A binder for this site faces a mixed chemical problem: oily side chains lie close to charged ones, across a surface of helix, strand and loop. Covering the oily groups sheds water, but any polar group buried along the way needs a new partner. The target is an acyltransferase from Eubacteriales, possibly just one domain of it, and the binder is a nanobody. Every structure and every effect on binding described here comes from computation, not experiment.

Target sequence: MPMTEDYFRILKEIFGENLGENSIVNAPIQGACIDNVKIGKNVFINSNTLFMARGGITIEDDVQIAANCQLLSNNNDPYER

Starting nanobody: QVQLVESGGGLVQAGDSLTLSCAASGRTFSIRVMGWFRQHPGKEREFVASIRWSSGSTYYADSVKGRFTISRDDVKNMVYLQMNSLKPEDTAVYYCAALTLLREGGWYSINFYWGQGTQVTVSS

Predicted structure:
């Protein structure tokens, strides 16, 4: 009954079905286009992650991401590599 | 940003009652849950009670159920902890906490905010 259950409810509200089983994303969390982020199973994303997901972001199963990371995607340049 | 300020702590005797208050300010519209945690000397913080802001639903740790009551004033953005039948084992620093979700113009932000804590000491 701690605030943990309320936190997971908010994560499901934000990520929906894009949050894989047994995955943890620690607050604080900020970002744009978060519905373009797909998070696999058994993923751990530590605190203060920024999701800038206009171009989509996929995080595979079993990935661990350290605190204070910025995850950036951009689809504004489809012709350059 | 949400700021939390606790008050009401002090020294009381076993069996006494005490009311803690927590005032929230700043972007209080983003608050989804408020609650109380406590930290005994040399231990990690433990959950005491929480209240969902929209519904008023309450949750309690087993160790305080029946003795403590959490309540809110959503106009003043206050949360209260009424502590009855206090025991020496309730001695701790009590922290107010808020879980927030901000949703503005496609921007998302999820945060936990903590107050600075208020000491409650229960002597036998």
């Amino acid at each position: 009954m701690p605030m943990t259950e309320d936190y997971f409810r908010i994560l499901k509200e934000i990520f929906g079905e894009n949050l894989g089983e047994n995955s943890i994303v620690n607050a604080p969390i900020q970002g744009a286009c978060i519905d373009n982020v797909k998070i696999g199973k058994n993923v751990f994303i530590n605190s203060n992650t920024l999701f800038m997901a206009r171009g989509g972001i996929t995080i595979e199963d079993d990935v661990q991401i350290a605190a204070n990371c910025q995850l950036l995607s951009n689809n504004n340049d489809p012709y350059e590599r | 940003q949400v700021q939390l300020v606790e008050s009401g702590g002090g020294l009381v005797q076993a069996g006494d009652s005490l009311t803690l208050s927590c005032a929230a300010s700043g972007r209080t519209f983003s608050i989804r849950v408020m609650g109380w945690f406590r930290q005994h000397p040399g231990k990690e913080r433990e959950f005491v009670a929480s209240i969902r802001w929209s519904s008023g639903s309450t949750y309690y740790a087993d160790s305080v159920k029946g003795r403590f009551t959490i309540s809110r004033d959503d106009v003043k953005n206050m949360v209260y902890l009424q502590m009855n039948s206090l025991k020496p084992e309730d001695t701790a620093v009590y922290y107010c906490a808020a879980l927030t979700l901000l949703r503005e113009g496609g921007w998302y932000s999820i945060n936990f905010y903590w107050g600075q804590g208020t000491q409650v000491t229960v002597s036998s």

Numbering runs sequentially along each chain, not by an antibody scheme. Substitutions are always in the binder, and target residues are marked as such. Each mutant is made from, and compared with, the parent, meaning the best design so far.

What does L101I+S109E do in CDR3?

Result: The pair is computed to be unfavorable. L101 lies against target I10 and I14, whereas isoleucine, which branches nearer the backbone, reaches only I10. E109 rests on target Q30, which serine only grazes, but binder R103 loses its salt bridge to target E13. Weaker coverage of the helix may outweigh the gain.

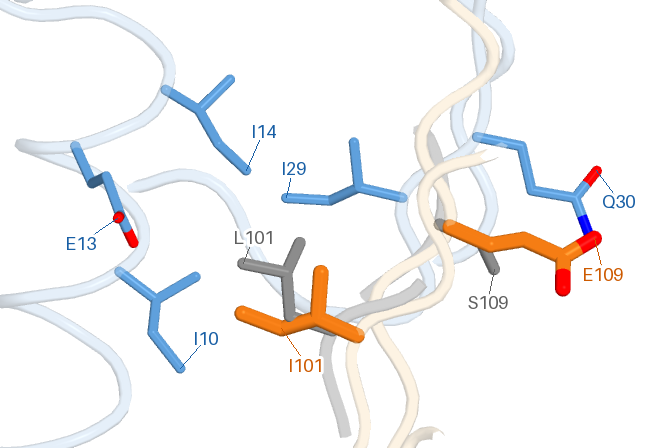
L101I+S109E near target I10, E13, I14 and Q30, with old side chains gray, new ones orange and target residues blue. These views use one predicted model apiece and draw its polar contacts as dashes; a bond that most other predictions lack is treated as absent in the text.

What happens when Y108N+F112M replaces two aromatic side chains in CDR3?

Result: The computed effect is neutral, so the parent stays. N108 gives up tyrosine's contact with target I14 and I34 but keeps the backbone hydrogen bond to target G31. M112 retains target M3 while losing Y7 and A27. New contacts from binder L101 and S109 may compensate.

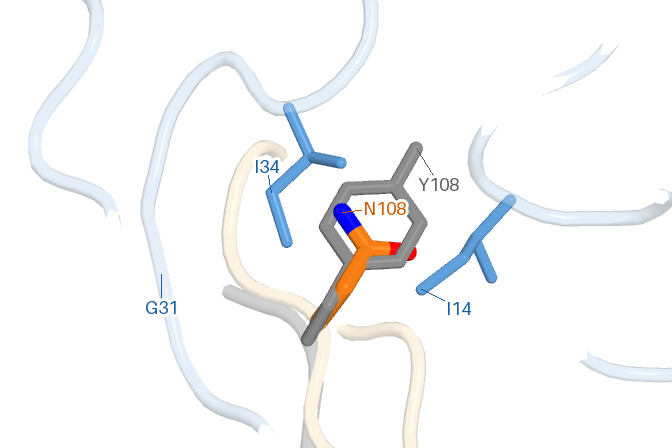
Y108N beside target I14, G31 and I34.

How does S50H+L99R fare?

Result: This mutant is computed to be strongly unfavorable, and it cannot be placed reliably on the target. In the parent, S50 in CDR2 skims target M3, and L99 in CDR3 sits against target D6, Y7 and I10. A long, charged arginine may suit that largely nonpolar spot poorly, though histidine could also crowd the interface.

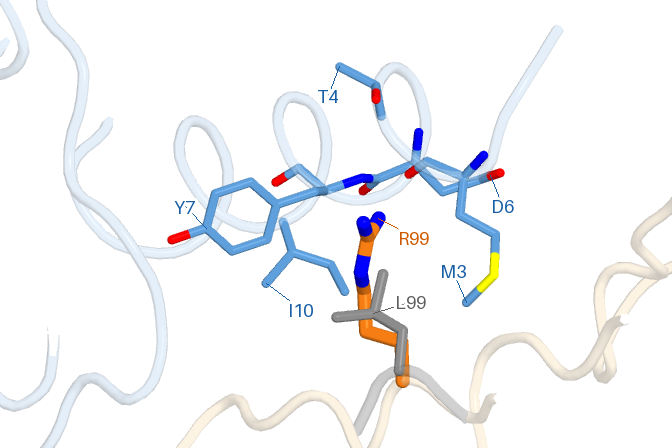
L99R laid onto the parent's pose, near target M3, D6, Y7 and I10.

What comes of Y108D+F112M?

Result: The calculation finds essentially no change, and neither substitution is kept. Aspartate, like asparagine, loses target I14 and I34 while preserving the backbone bond to G31, and M112 again contacts only target M3. That main-chain bond may matter more at 108 than the ring does.

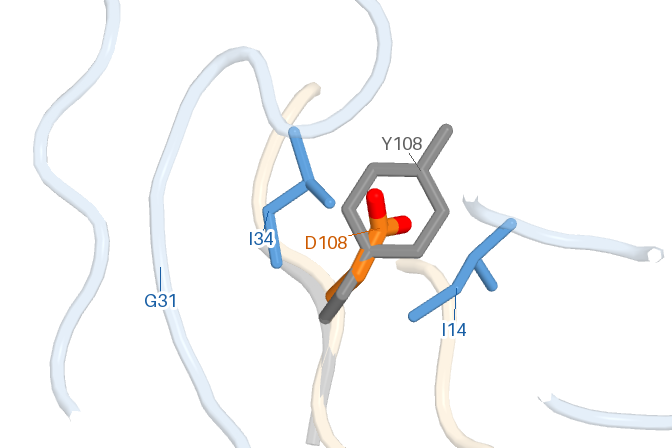
Y108D with target I14, G31 and I34.

What is the effect of G35Y+S50F, in CDR1 and CDR2?

Result: Adding these rings is computed to be unfavorable. Both original residues only brush target M3. Y35 now hydrogen-bonds to target T4 and F50 meets target D6, but binder V33, F37 and A97 all lose M3. The added bulk seems to displace the methionine from its nonpolar cradle.

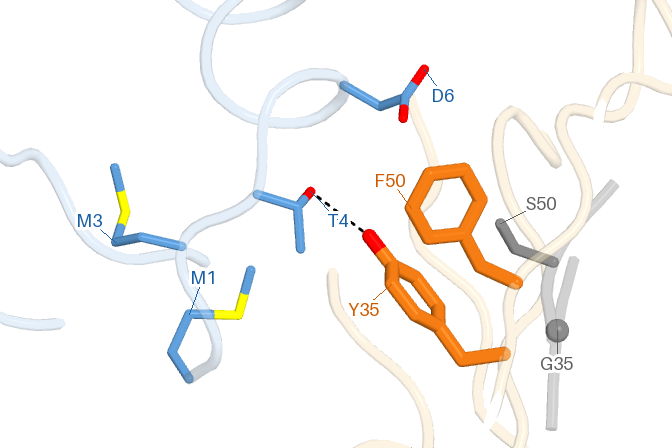
G35Y+S50F around target M1, M3, T4 and D6.

How does the interface respond to R32K+Y108P?

Result: The computed effect is very unfavorable, with no dependable binding geometry. In the parent, R32 in CDR1 contacts target I10 and forms a salt bridge with target E13. Lysine keeps the charge but is shorter. Proline lacks an amide hydrogen and constrains the chain, so it may disrupt the backbone pairing with target G31, though neither substitution is tested alone.

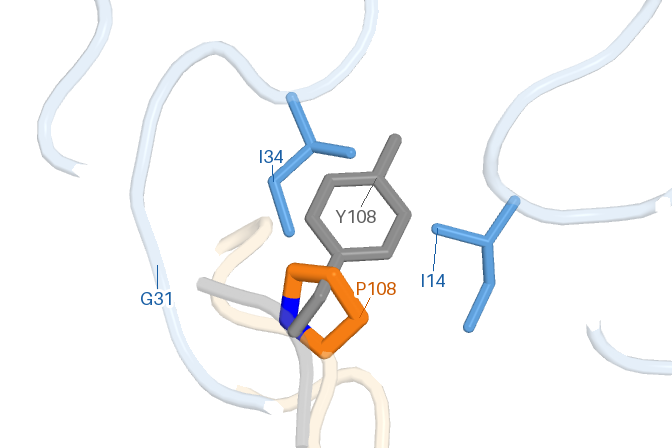
Y108P near target I14, G31 and I34.

Where does R52T+F112L lead?

Result: Together they are computed to be unfavorable. T52 in CDR2 removes a positive charge near target R9, but trades the salt bridge to target D6 for a hydrogen bond. L112 loses target Y7 and A27 and hardly reaches M3. Those losses plausibly exceed any relief from repulsion.

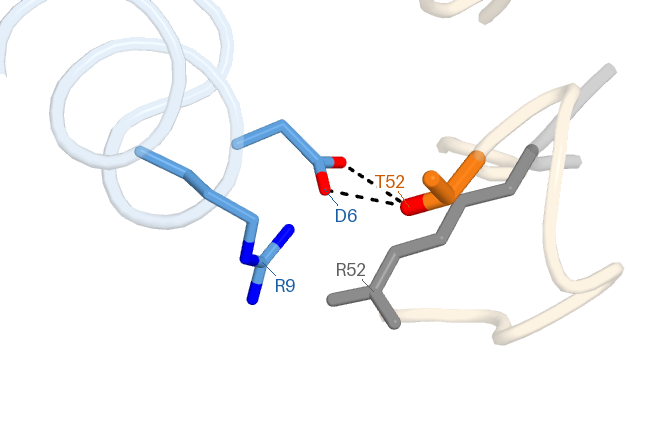
R52T beside target D6 and R9.

What difference does S50V+S109F make?

Result: Little changes in the calculation, and the parent stands. V50 makes fuller contact with target M3 than serine does. F109 settles against target Q30, while binder W107 loses that same residue, so this contact may simply change hands.

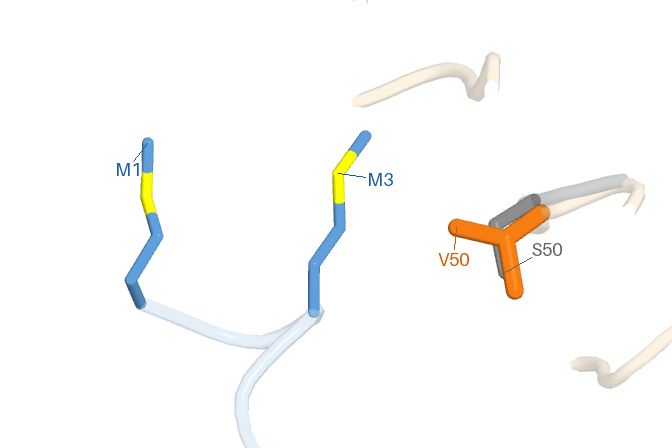
S50V near target M1 and M3.

What follows from E104R+Y108N, which includes a charge reversal in CDR3?

Result: The mutant is computed to be about level with the parent and is not retained. Neither glutamate nor arginine at 104 engages the target consistently, which may explain the tolerance. N108 again sheds target I14 and I34 while holding the backbone bond to G31.

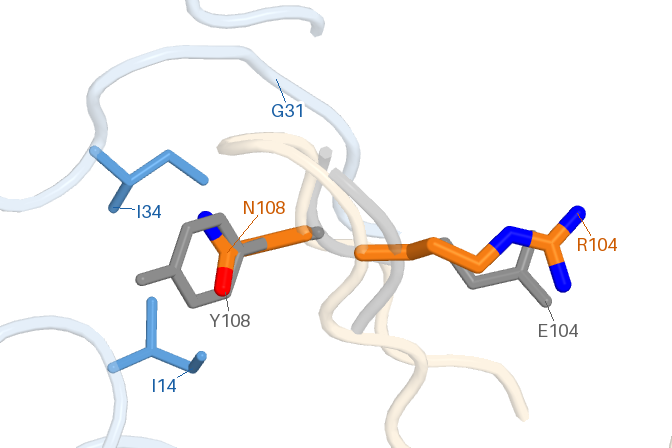
E104R+Y108N, shown with target I14, G31 and I34.

What happens when Y59Q+Y108D replaces two tyrosines?

Result: This combination is computed to be favorable and becomes the parent. In CDR2, Y59 leans on target M1, whereas Q59 hydrogen-bonds to target E5. D108 keeps target I14 and the bond to G31. Binder R103 exchanges its salt bridge with target E13 for a bond to that residue's backbone, and also reaches target I14. The new polar bond at 59 may help, but no mutant isolates it.

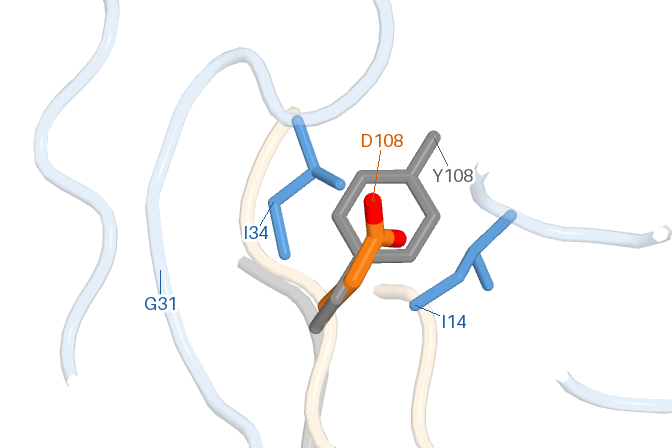
Y108D next to target I14, G31 and I34.

How does the new parent respond to I110H+F112R in CDR3?

Result: A strongly unfavorable effect is computed, and the binding mode becomes uncertain. In the parent, I110 nestles among target Y7, I10, L11, I14 and I29, with a backbone bond to I29. F112 covers target P2, M3, Y7 and A27. Burying polar or charged groups on this oily surface is probably costly.

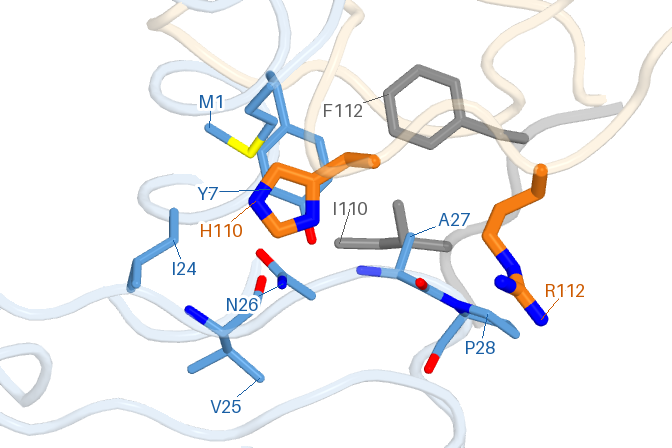
I110H+F112R laid onto the parent's pose, near target Y7, A27 and P28.

What does V33L+W107N do?

Result: It is computed to be highly unfavorable. W107 in CDR3 spreads across target Q30, G31, A32, L50 and M52, while the small, polar asparagine only skims G31 and A32. In CDR1, L33 keeps target D6 but loses M3. Both changes give up nonpolar contact, and either could contribute.

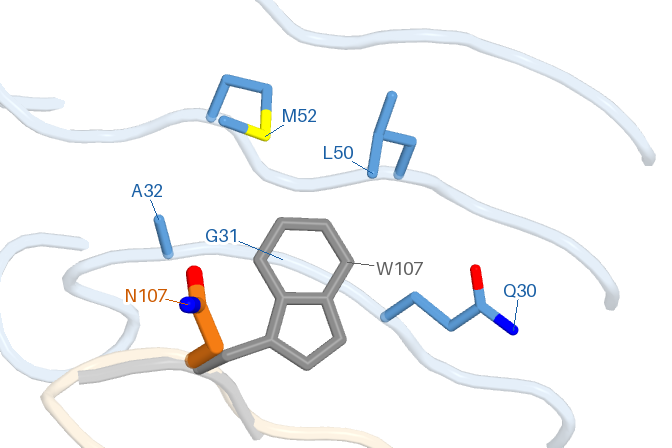
W107N facing target Q30, G31, A32, L50 and M52.

How does V33I+R103S compare?

Result: The computed outcome is again strongly unfavorable. Isoleucine at 33, like leucine, loses target M3. Serine is too short to reproduce R103's contacts with target E13 and I14. Binder G106 also loses a backbone bond to target C33, suggesting that the disturbance spreads along CDR3.

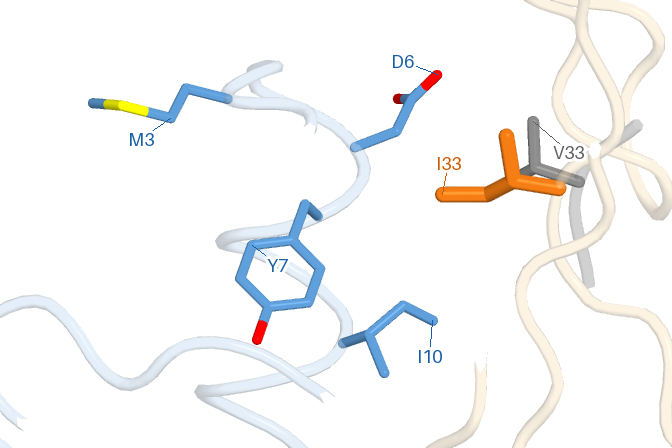
V33I near target M3, D6, Y7 and I10.

What is the outcome of L101T+D108N?

Result: The pair is computed to be very unfavorable. L101 spans target I10, E13 and I14, but threonine reaches only I10, and binder R103 loses its hold on the helix. N108 keeps the bond to target G31 and swaps target I14 for I34. Asparagine is tolerated in earlier mutants, which casts suspicion on T101, although the parent differs.

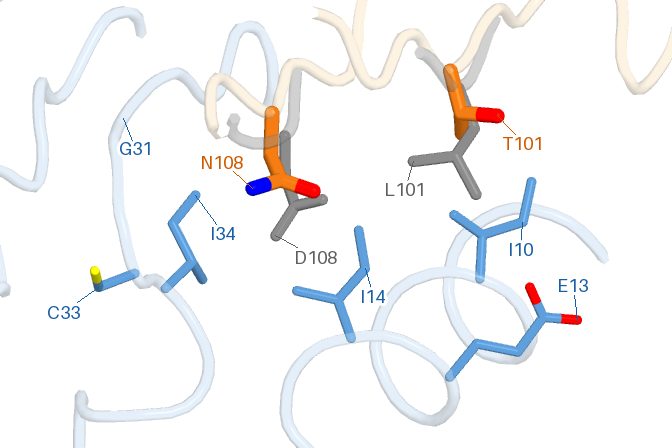
L101T+D108N with target I10, E13, I14, G31 and I34.

What comes of the neighboring substitutions S109T+I110F?

Result: They are computed to be strongly unfavorable, leaving no trustworthy model of the complex. The parent's S109 contacts target Q30, and I110 fits between the target's helix and strand. Phenylalanine is nonpolar, but its ring may be too large there. A role for threonine cannot be excluded.

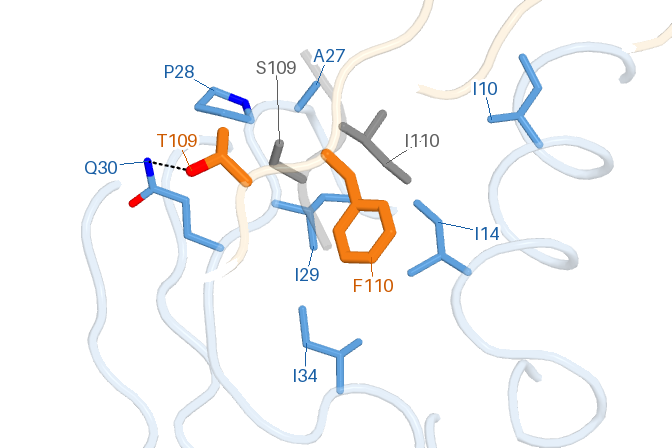
S109T+I110F around target I10, I14, I29 and Q30.

How does the chemically conservative L101I+R103K fare?

Result: A large unfavorable change is computed. I101 retains target I10 and I14 but loses E13. K103 lacks arginine's bond to the backbone of target E13 and only grazes I14. Matching charge and hydrophobicity appears insufficient here, where shape and reach also count.

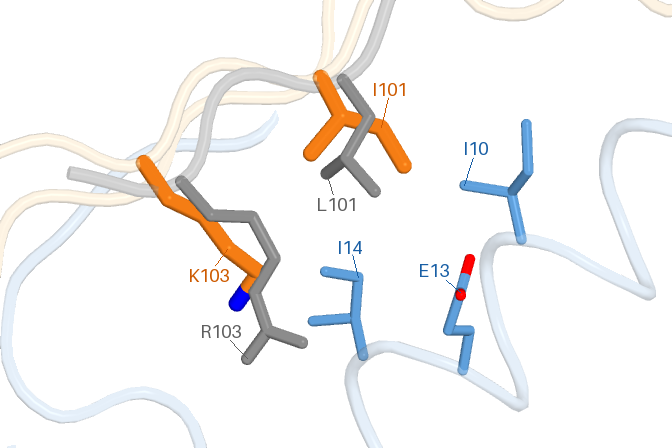
L101I+R103K beside target I10, E13 and I14.

What is the effect of V33E+L99I?

Result: This mutant is computed to be unfavorable. E33 preserves valine's contacts with target M3 and D6, but brings a negative charge near that aspartate. I99 keeps target I10 while losing D6 and Y7. Repulsion and poorer packing are both plausible causes.

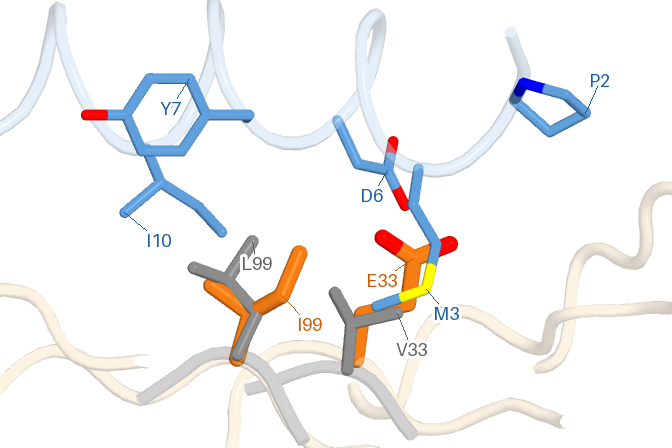
V33E+L99I near target M3, D6, Y7 and I10.

Where does R103H+I110A lead?

Result: The computed effect is highly unfavorable. H103 does not maintain arginine's contacts with target E13 and I14. A110 keeps the backbone bond to target I29 but loses isoleucine's side-chain contacts, probably leaving a hollow. Binder G106 also loses its bond to target C33.

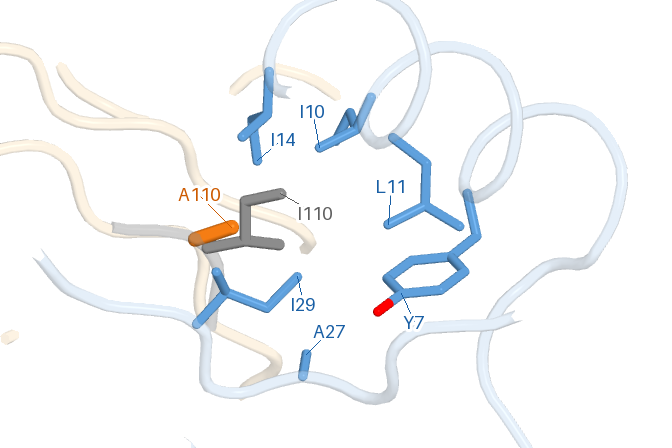
I110A among target Y7, I10, L11, I14 and I29.

What does G106E+I110V do in CDR3?

Result: The pair is computed to be favorable and is carried forward. E106 keeps glycine's backbone bond to target C33, adds contact with that residue and forms a salt bridge to target R54. V110 loses target Y7, L11 and I14 but retains I10, I29 and the backbone bond. Binder R103 regains its salt bridge to target E13. The added charge pairing may explain the gain, though the substitutions are not separated.

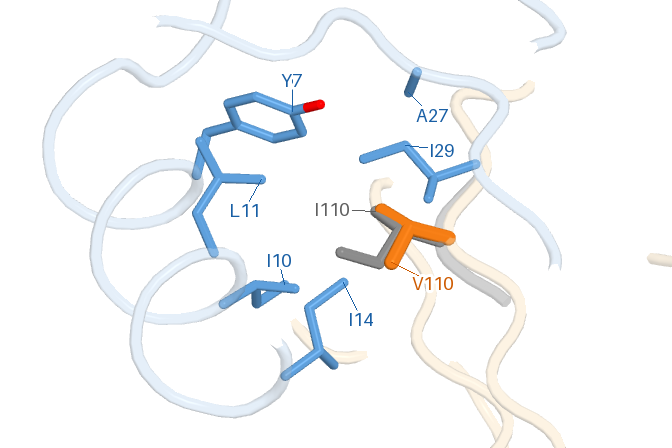
I110V among target Y7, I10, L11, I14 and I29.

The best design carries Y59Q+G106E+Y108D+I110V. Its modelled interface is confident, and its predicted binding is far better than that of the starting nanobody.

Final sequence: QVQLVESGGGLVQAGDSLTLSCAASGRTFSIRVMGWFRQHPGKEREFVASIRWSSGSTQYADSVKGRFTISRDDVKNMVYLQMNSLKPEDTAVYYCAALTLLREGEWDSVNFYWGQGTQVTVSS

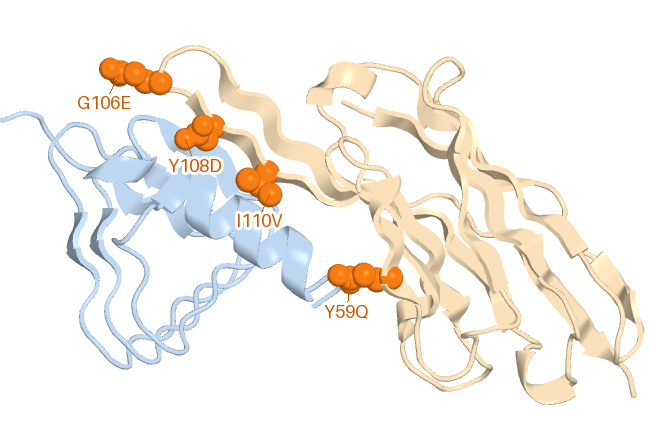
The whole final complex, with the target pale blue, the binder pale orange and side chains that differ from the start as orange spheres.

The predictions favor a closely fitted nonpolar core, although paired substitutions make individual preferences tentative. Leucines at binder 99 and 101 cover the target helix around I10, valine or isoleucine at 110 meets target I10 and I29, and W107 spans target L50 and M52. Binder V33, F37 and F112 surround target M3. CDR3 backbone bonds from 106, 108 and 110 reach target C33, G31 and I29, with a small polar side chain acceptable at 108.

Around that core, the predictions favor complementary polar partners: binder R32 and R103 for target E13, binder R52 for target D6, binder Q59 for target E5, and binder E106 for target R54. They argue against crowding target M3, placing an acid beside target D6, or putting proline at 108. They also discourage replacing binder L99, L101, R103 or W107, and putting a ring or a very small side chain at 110.